Student: The target is an HPr domain-containing protein from Bacillaceae, possibly just one domain of it: MQKYEIGSSELSIQKQITLPQLMCIAQYAKNFNGTIKLVRNTQEINVKDISSLTAFFLTLGTDAHVKVLVKGENAQGAIEQIETICLTENTELTPSMS

The starting design is a 67-residue minibinder: SEEELKKAIKENKKELDEFFDEAFEEMESKKGLSPEEMQKIFKKLERKIEPIAKRLRKAAEEAKRNN

This is the structural model for those sequences.
């Protein structure tokens, strides 16, 4: 059940992702055993590539319909974490989430 | 075109990597700060990334128009 999972979800992101949110996503992905991809229209990026992740979110603008694709251990948990970070407008997020 | 966006990402990749290396180091070295102090740090970092963000947004808008 935790060895190999596949999951997907769609996010409606209304506001520009903040730098704290971006850094939290990057830190989570660095420690995740598996693959997390973000997809919008024809763009697809691997979140472990911080340059691509940054470009994806910084260029997202008001066209904020994003699909999250996850493969790996605890794919459901990863989806929930990514969604939580993206929907939290709170500046108290820390990049060192575990 | 998407090729122009990929080129812009590539041209800014080193600067982005260096920015985040420094940002993560700063966050690590300043653990225990109040939320207000953390806010000031993030505001400074947002100003530093803004020139890069503008270049990437411009490239993305051009890619949309050509697709």

Where do they meet?

Tutor: Binder helices 1 and 2 lie across a largely helical patch of the target. It offers the nonpolar L19, P20, M23, I50, A55 and L58, mixed with the hydroxyls of S51, S52, T54 and T59. Target loops add T42, D49, P95 and M97. Every structure here, and every gain, loss or neutral effect, is a computational estimate, not a measurement.

Student: How does the mutant with F19D in helix 1 and R57L in helix 2 fare?

Tutor: It is predicted to be damaging. Binder F19 rests against target L19, a contact that aspartate does not keep. Binder R57 hydrogen-bonds to the backbone of target L58, whereas leucine has no side-chain donor and only grazes that residue. Either replacement could be responsible, and the starting design remains the parent, the best design so far.

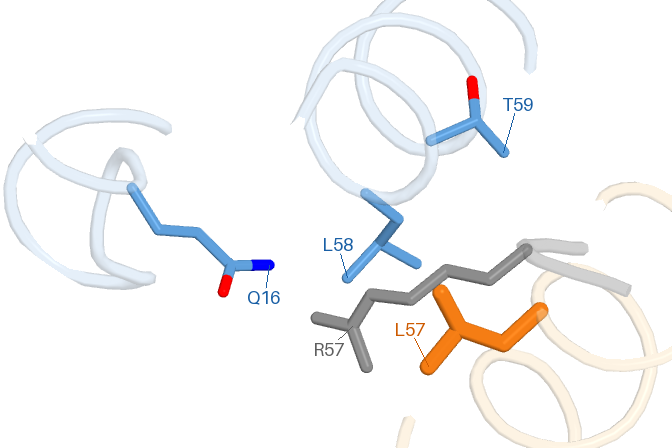
R57L near target Q16, L58 and T59, with the old side chain gray, the new one orange and target residues blue. Each close-up shows one of several predicted models, with close polar atoms joined by dashes; a bond that most other predictions lack is treated as absent in the text.

Student: What about K13Y with A23G, both in helix 1?

Tutor: That pair is predicted to be tolerated, with little net change. Binder K13 gives up its salt bridge to target D49, but tyrosine leans on target S52 and hydrogen-bonds to it. Glycine loses the alanine's contact with target M23, while binder L5 and I9 reach target T59. The gains may offset the losses. The parent stays.

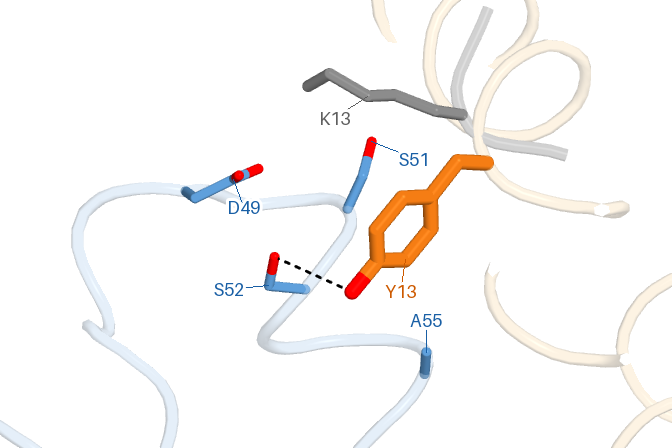
K13Y beside target D49, S51, S52 and A55.

Student: And K13A together with L56V in helix 2?

Tutor: The prediction is that they are damaging, so neither is kept. Alanine also loses the bridge to target D49 and, unlike tyrosine, offers no hydrogen bond in exchange. Binder L56 covers target A55, but the shorter valine merely brushes target T59. Both side chains may simply lack the reach.

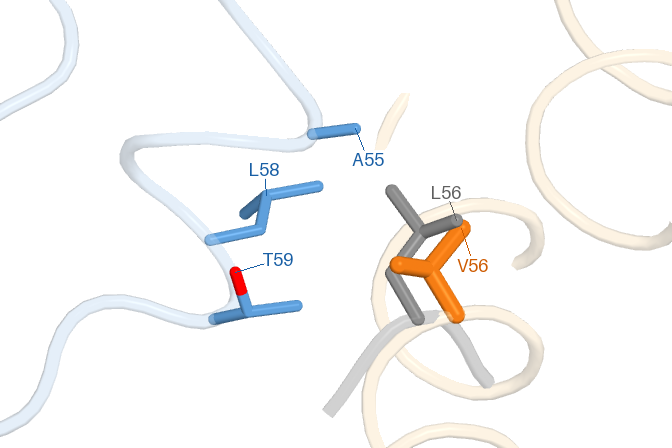
L56V with target A55, L58 and T59.

Student: What comes of F42K, L56Y and R57Q, all in helix 2?

Tutor: They are predicted to be severely damaging, and are dropped. The mutant cannot be placed reliably, so its contacts are unknown. In the parent, binder F42 sits against target P20 and P95, L56 against target A55, and R57 bonds to the target backbone. A charge between prolines or a bulky ring over A55 could be at fault, but that is conjecture.

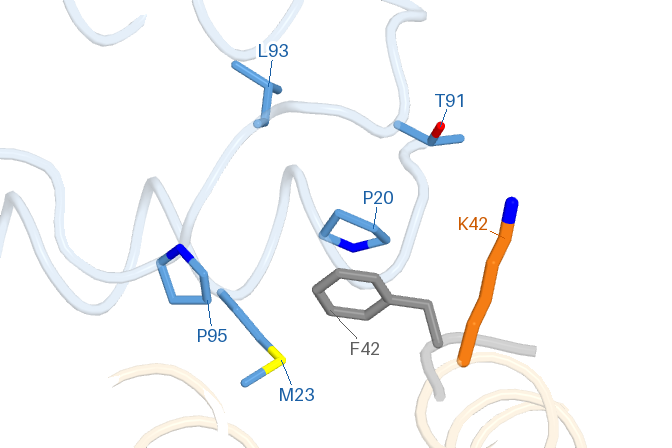
F42K laid onto the parent's pose, near target P20, M23, T91, L93 and P95.

Student: How about K6Q in helix 1 and A60G in helix 2?

Tutor: This mutant is predicted to be advantageous and becomes the parent. Binder K6 has no lasting target contact, and glutamine just skims target Q43. Removing the methyl at binder position 60 lightens its contact with target T59, which binder L5 and I9 now meet, although I9 leaves target A55. Glycine may let the helices settle differently around T59, but its effect cannot be separated from the glutamine's.

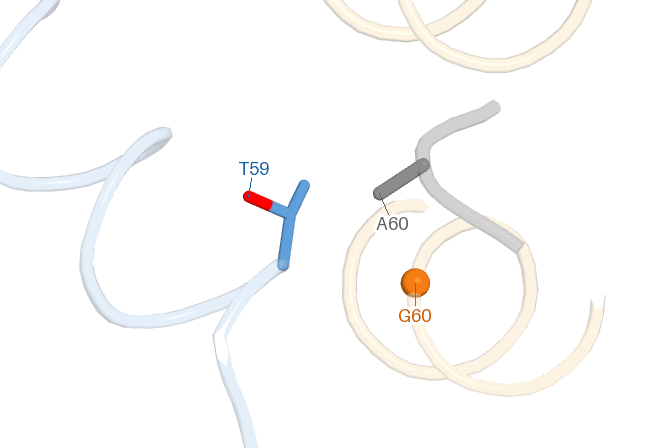
A60G next to target T59.

Student: What do Q39R and F42I do in helix 2?

Tutor: They are predicted to be advantageous, and both pass into the new parent. Neither glutamine nor arginine at binder position 39 engages the target consistently. Binder F42 touches target P20, M23 and P95, while isoleucine keeps only P20. It preserves the nonpolar character that suits a proline ring, but the contacts do not explain the gain.

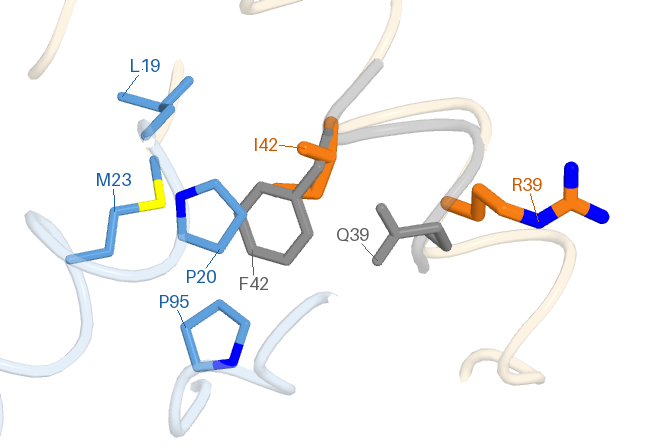
F42I and Q39R, with target L19, P20, M23 and P95.

Student: Suppose helix 1 takes L16Y and M27F.

Tutor: The result is predicted to be severely damaging, with no dependable binding arrangement, so the parent stands. Binder L16 normally nestles against target S51 and A55, with a backbone hydrogen bond to S51. The flexible binder M27 lies against target M23 and M97. Rigid rings may fit these places poorly, though this mutant cannot say which matters more.

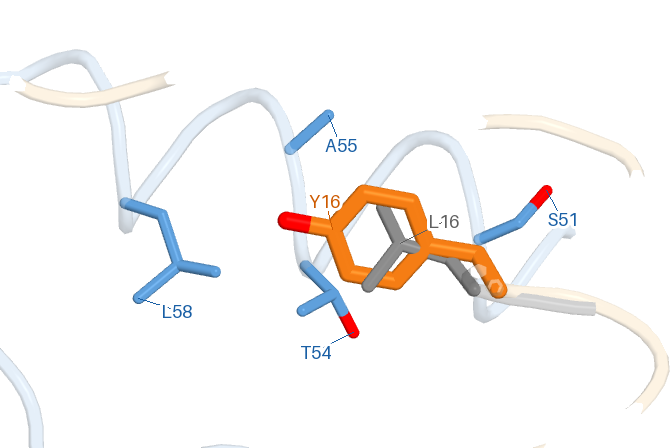
L16Y among target S51, T54, A55 and L58.

Student: And D17L in helix 1 with M38I in helix 2?

Tutor: Those are predicted to be damaging, and are not retained. Binder D17 sits near the like charge of target D49, but it also hydrogen-bonds to target S51. Leucine removes the repulsion and the bonding together, and binder K13 loses its bridge to D49. Isoleucine at binder position 38 swaps a faint contact with target M97 for a firmer one with T94. The polar network seems worth more than these gains.

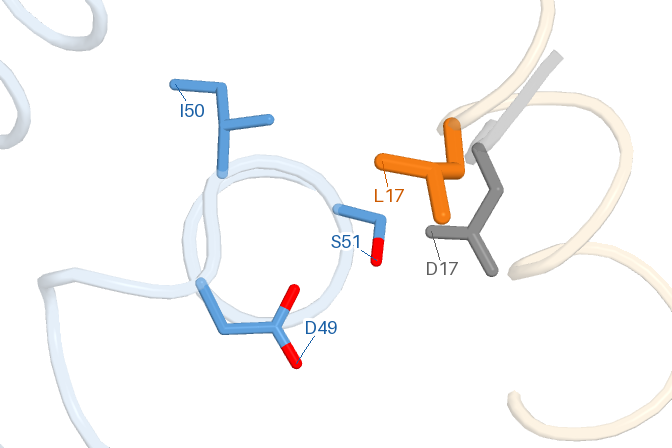
D17L beside target D49, I50 and S51.

Student: What happens with F20L in helix 1 and G60D in helix 2?

Tutor: The pair is predicted to be severely damaging, leaving the parent unchanged. Binder F20 spans target L19, I50, S51 and T54, and the smaller leucine holds only I50 and T54. Aspartate presses on target T59, while binder L5 and I9 lose their hold on it. Poorer coverage of the central patch and crowding at T59 are both plausible causes.

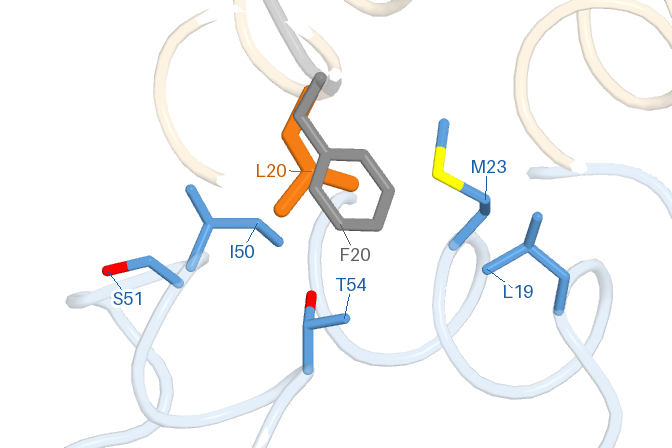
F20L against target L19, M23, I50, S51 and T54.

Student: How does D17Y in helix 1 fare with A53V in helix 2?

Tutor: This combination is predicted to be damaging and is set aside. Tyrosine hydrogen-bonds to target D49 and lies against target I50, but gives up the aspartate's bonds to S51. Valine meets target L58 just as alanine does. The binder shifts, and its K13 again loses the salt bridge. As with D17L, disturbing the network around S51 may be the cost.

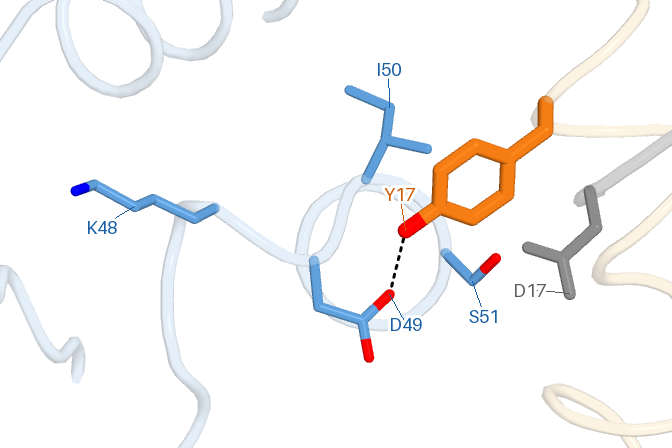
D17Y near target K48, D49, I50 and S51.

Student: What of Q6Y and M27F in helix 1, plus G60S in helix 2?

Tutor: Together they are predicted to be damaging, and the parent is kept. Tyrosine loses the glutamine's light touch on target Q43. Phenylalanine keeps target M23 and trades M97 for P95. Serine meets target T59, and binder L5 and I9 leave it, echoing G60D. Since M27F still allows a binding arrangement here, L16Y looks the likelier culprit in their earlier pairing.

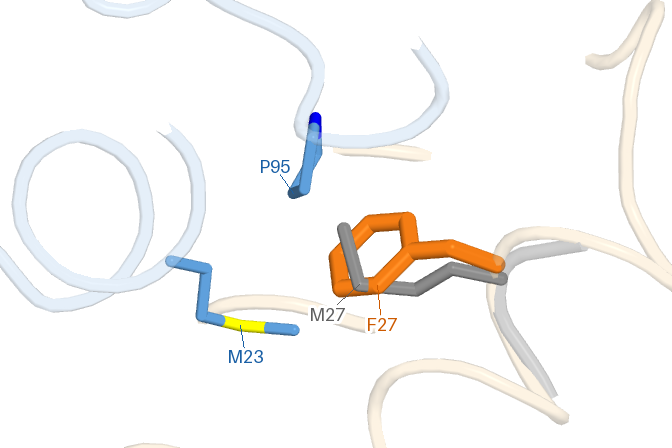
M27F with target M23 and P95, the parent laid onto the mutant's pose.

Student: And L5G with L16K in helix 1?

Tutor: These are predicted to be severely damaging, and are discarded. No trustworthy placement emerges. Glycine removes the side chain that binder L5 sets against target T59 and may loosen the helix. Lysine puts a charge where binder L16 fits against target S51 and A55, with no obvious partner for it. Either could upset the interface.

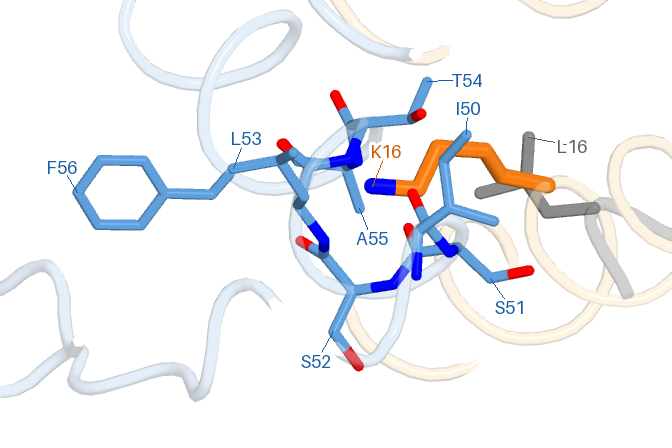
L16K laid onto the parent's pose, beside target I50, S51, T54, A55 and their neighbors.

Student: What about E2R and F24Y in helix 1, with K64R in helix 2?

Tutor: The trio is predicted to be advantageous, making this the new parent. Binder E2 only skims target N41 and T42, whereas arginine lies along T42 and hydrogen-bonds to it. Tyrosine keeps the phenylalanine's contact with target I50 and adds M23 and M97. At binder position 64, the hydrogen bonds move from the backbone of target L60 and T62 to that of T59 and L60. Arginine's long reach and hydrogen-bond donors plausibly suit these edges, but no replacement earns the credit alone.

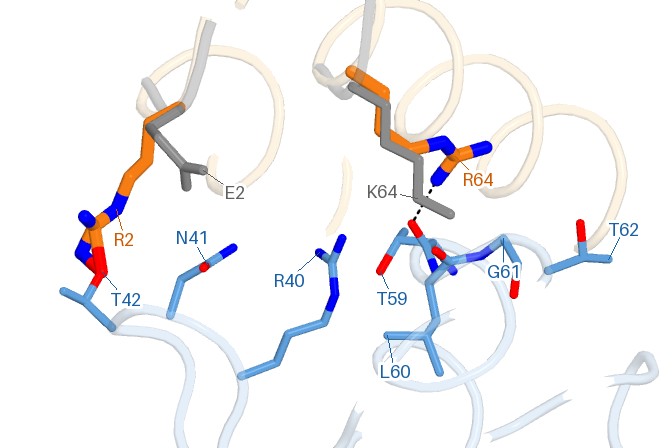
K64R and E2R, with target R40, N41, T42, T59, L60, G61 and T62.

Student: How do L16Y and F20Q behave in helix 1?

Tutor: They are predicted to be severely damaging, so the parent holds. The binder adopts a different pose. Tyrosine leaves target S51 for L19, L22 and T54. Glutamine abandons the patch that binder F20 covers, reaching target Q16, L58 and the backbone of I17. The new contacts apparently cannot make up for the original nonpolar fit.

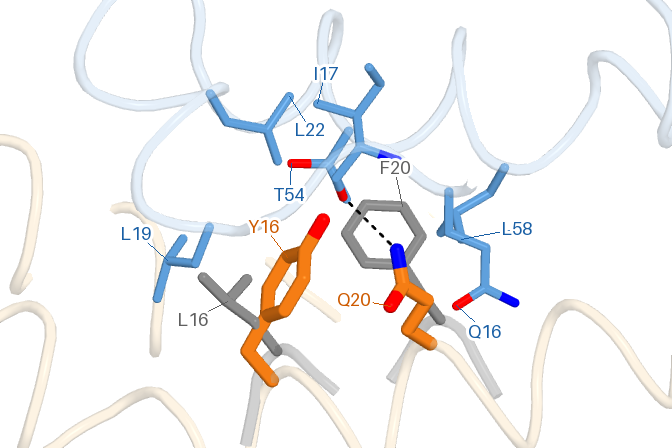
F20Q and L16Y with target Q16, I17, L19, L22, T54 and L58, the parent laid onto the mutant's pose.

Student: What follows from E46F and R64T in helix 2?

Tutor: The outcome is predicted to be severely damaging, and neither is adopted. Binder E46 rests on target L19, which phenylalanine hardly reaches despite being more hydrophobic. Threonine seems too short to maintain the arginine's bonds to the backbone of target T59 and L60. A new salt bridge from binder R39 to target E92 does not rescue the mutant.

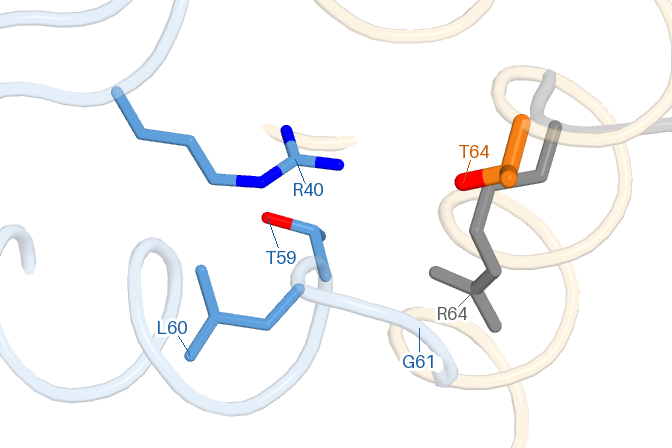
R64T near target R40, T59, L60 and G61.

Student: And F19H with E25S in helix 1?

Tutor: They are predicted to be tolerated, essentially neutral, and the parent stays. Histidine lets go of target L19, but binder L45 takes up contact there. Binder position 25 stays clear of the target with either residue. Losing the F19 contact therefore seems affordable, so the earlier damage may have come from the aspartate's charge or from R57L.

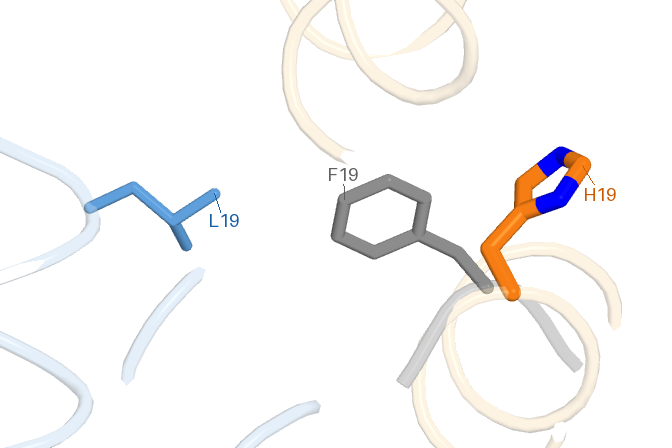
F19H beside target L19.

Student: Which design comes out best overall?

Tutor: The one carrying E2R, K6Q, F24Y, Q39R, F42I, A60G and K64R. It is predicted to be far better than the start, with a confidently modelled interface: SREELQKAIKENKKELDEFFDEAYEEMESKKGLSPEEMRKIIKKLERKIEPIAKRLRKAGEEARRNN

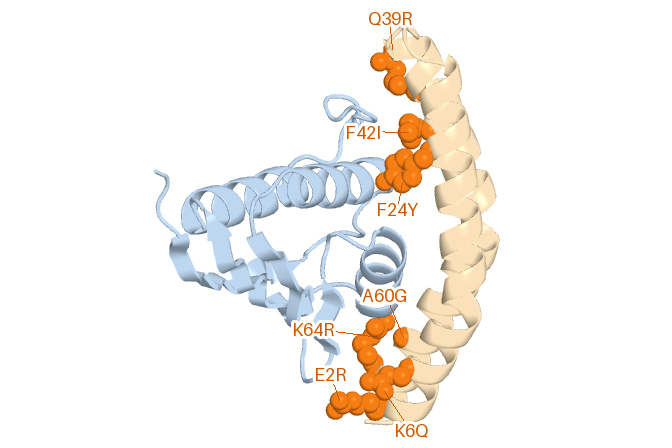
The final complex, with the target pale blue, the binder pale orange and side chains that differ from the start as orange spheres.

Student: So what does this target want from a binder?

Tutor: Most replacements came in groups, so individual preferences are inferences. The predictions favor a nonpolar center, with binder L16 against target S51 and F20 across target L19, M23, I50 and T54. Around it, binder Y24 and M27 cover the target's methionines, I42 meets its prolines, and A53 and L56 face target L58.

They also favor binder D17 hydrogen-bonding to target S51, and a long polar residue such as lysine at binder position 13. Glycine at binder position 60 appears to leave target T59 open to binder L5 and I9, while arginines at binder positions 2 and 64 reach target T42 and the backbone of T59 and L60.

They disfavor a ring or charge at binder position 16, a smaller or polar residue at 20, leucine or tyrosine at 17, added bulk at 60, and a short side chain at 64.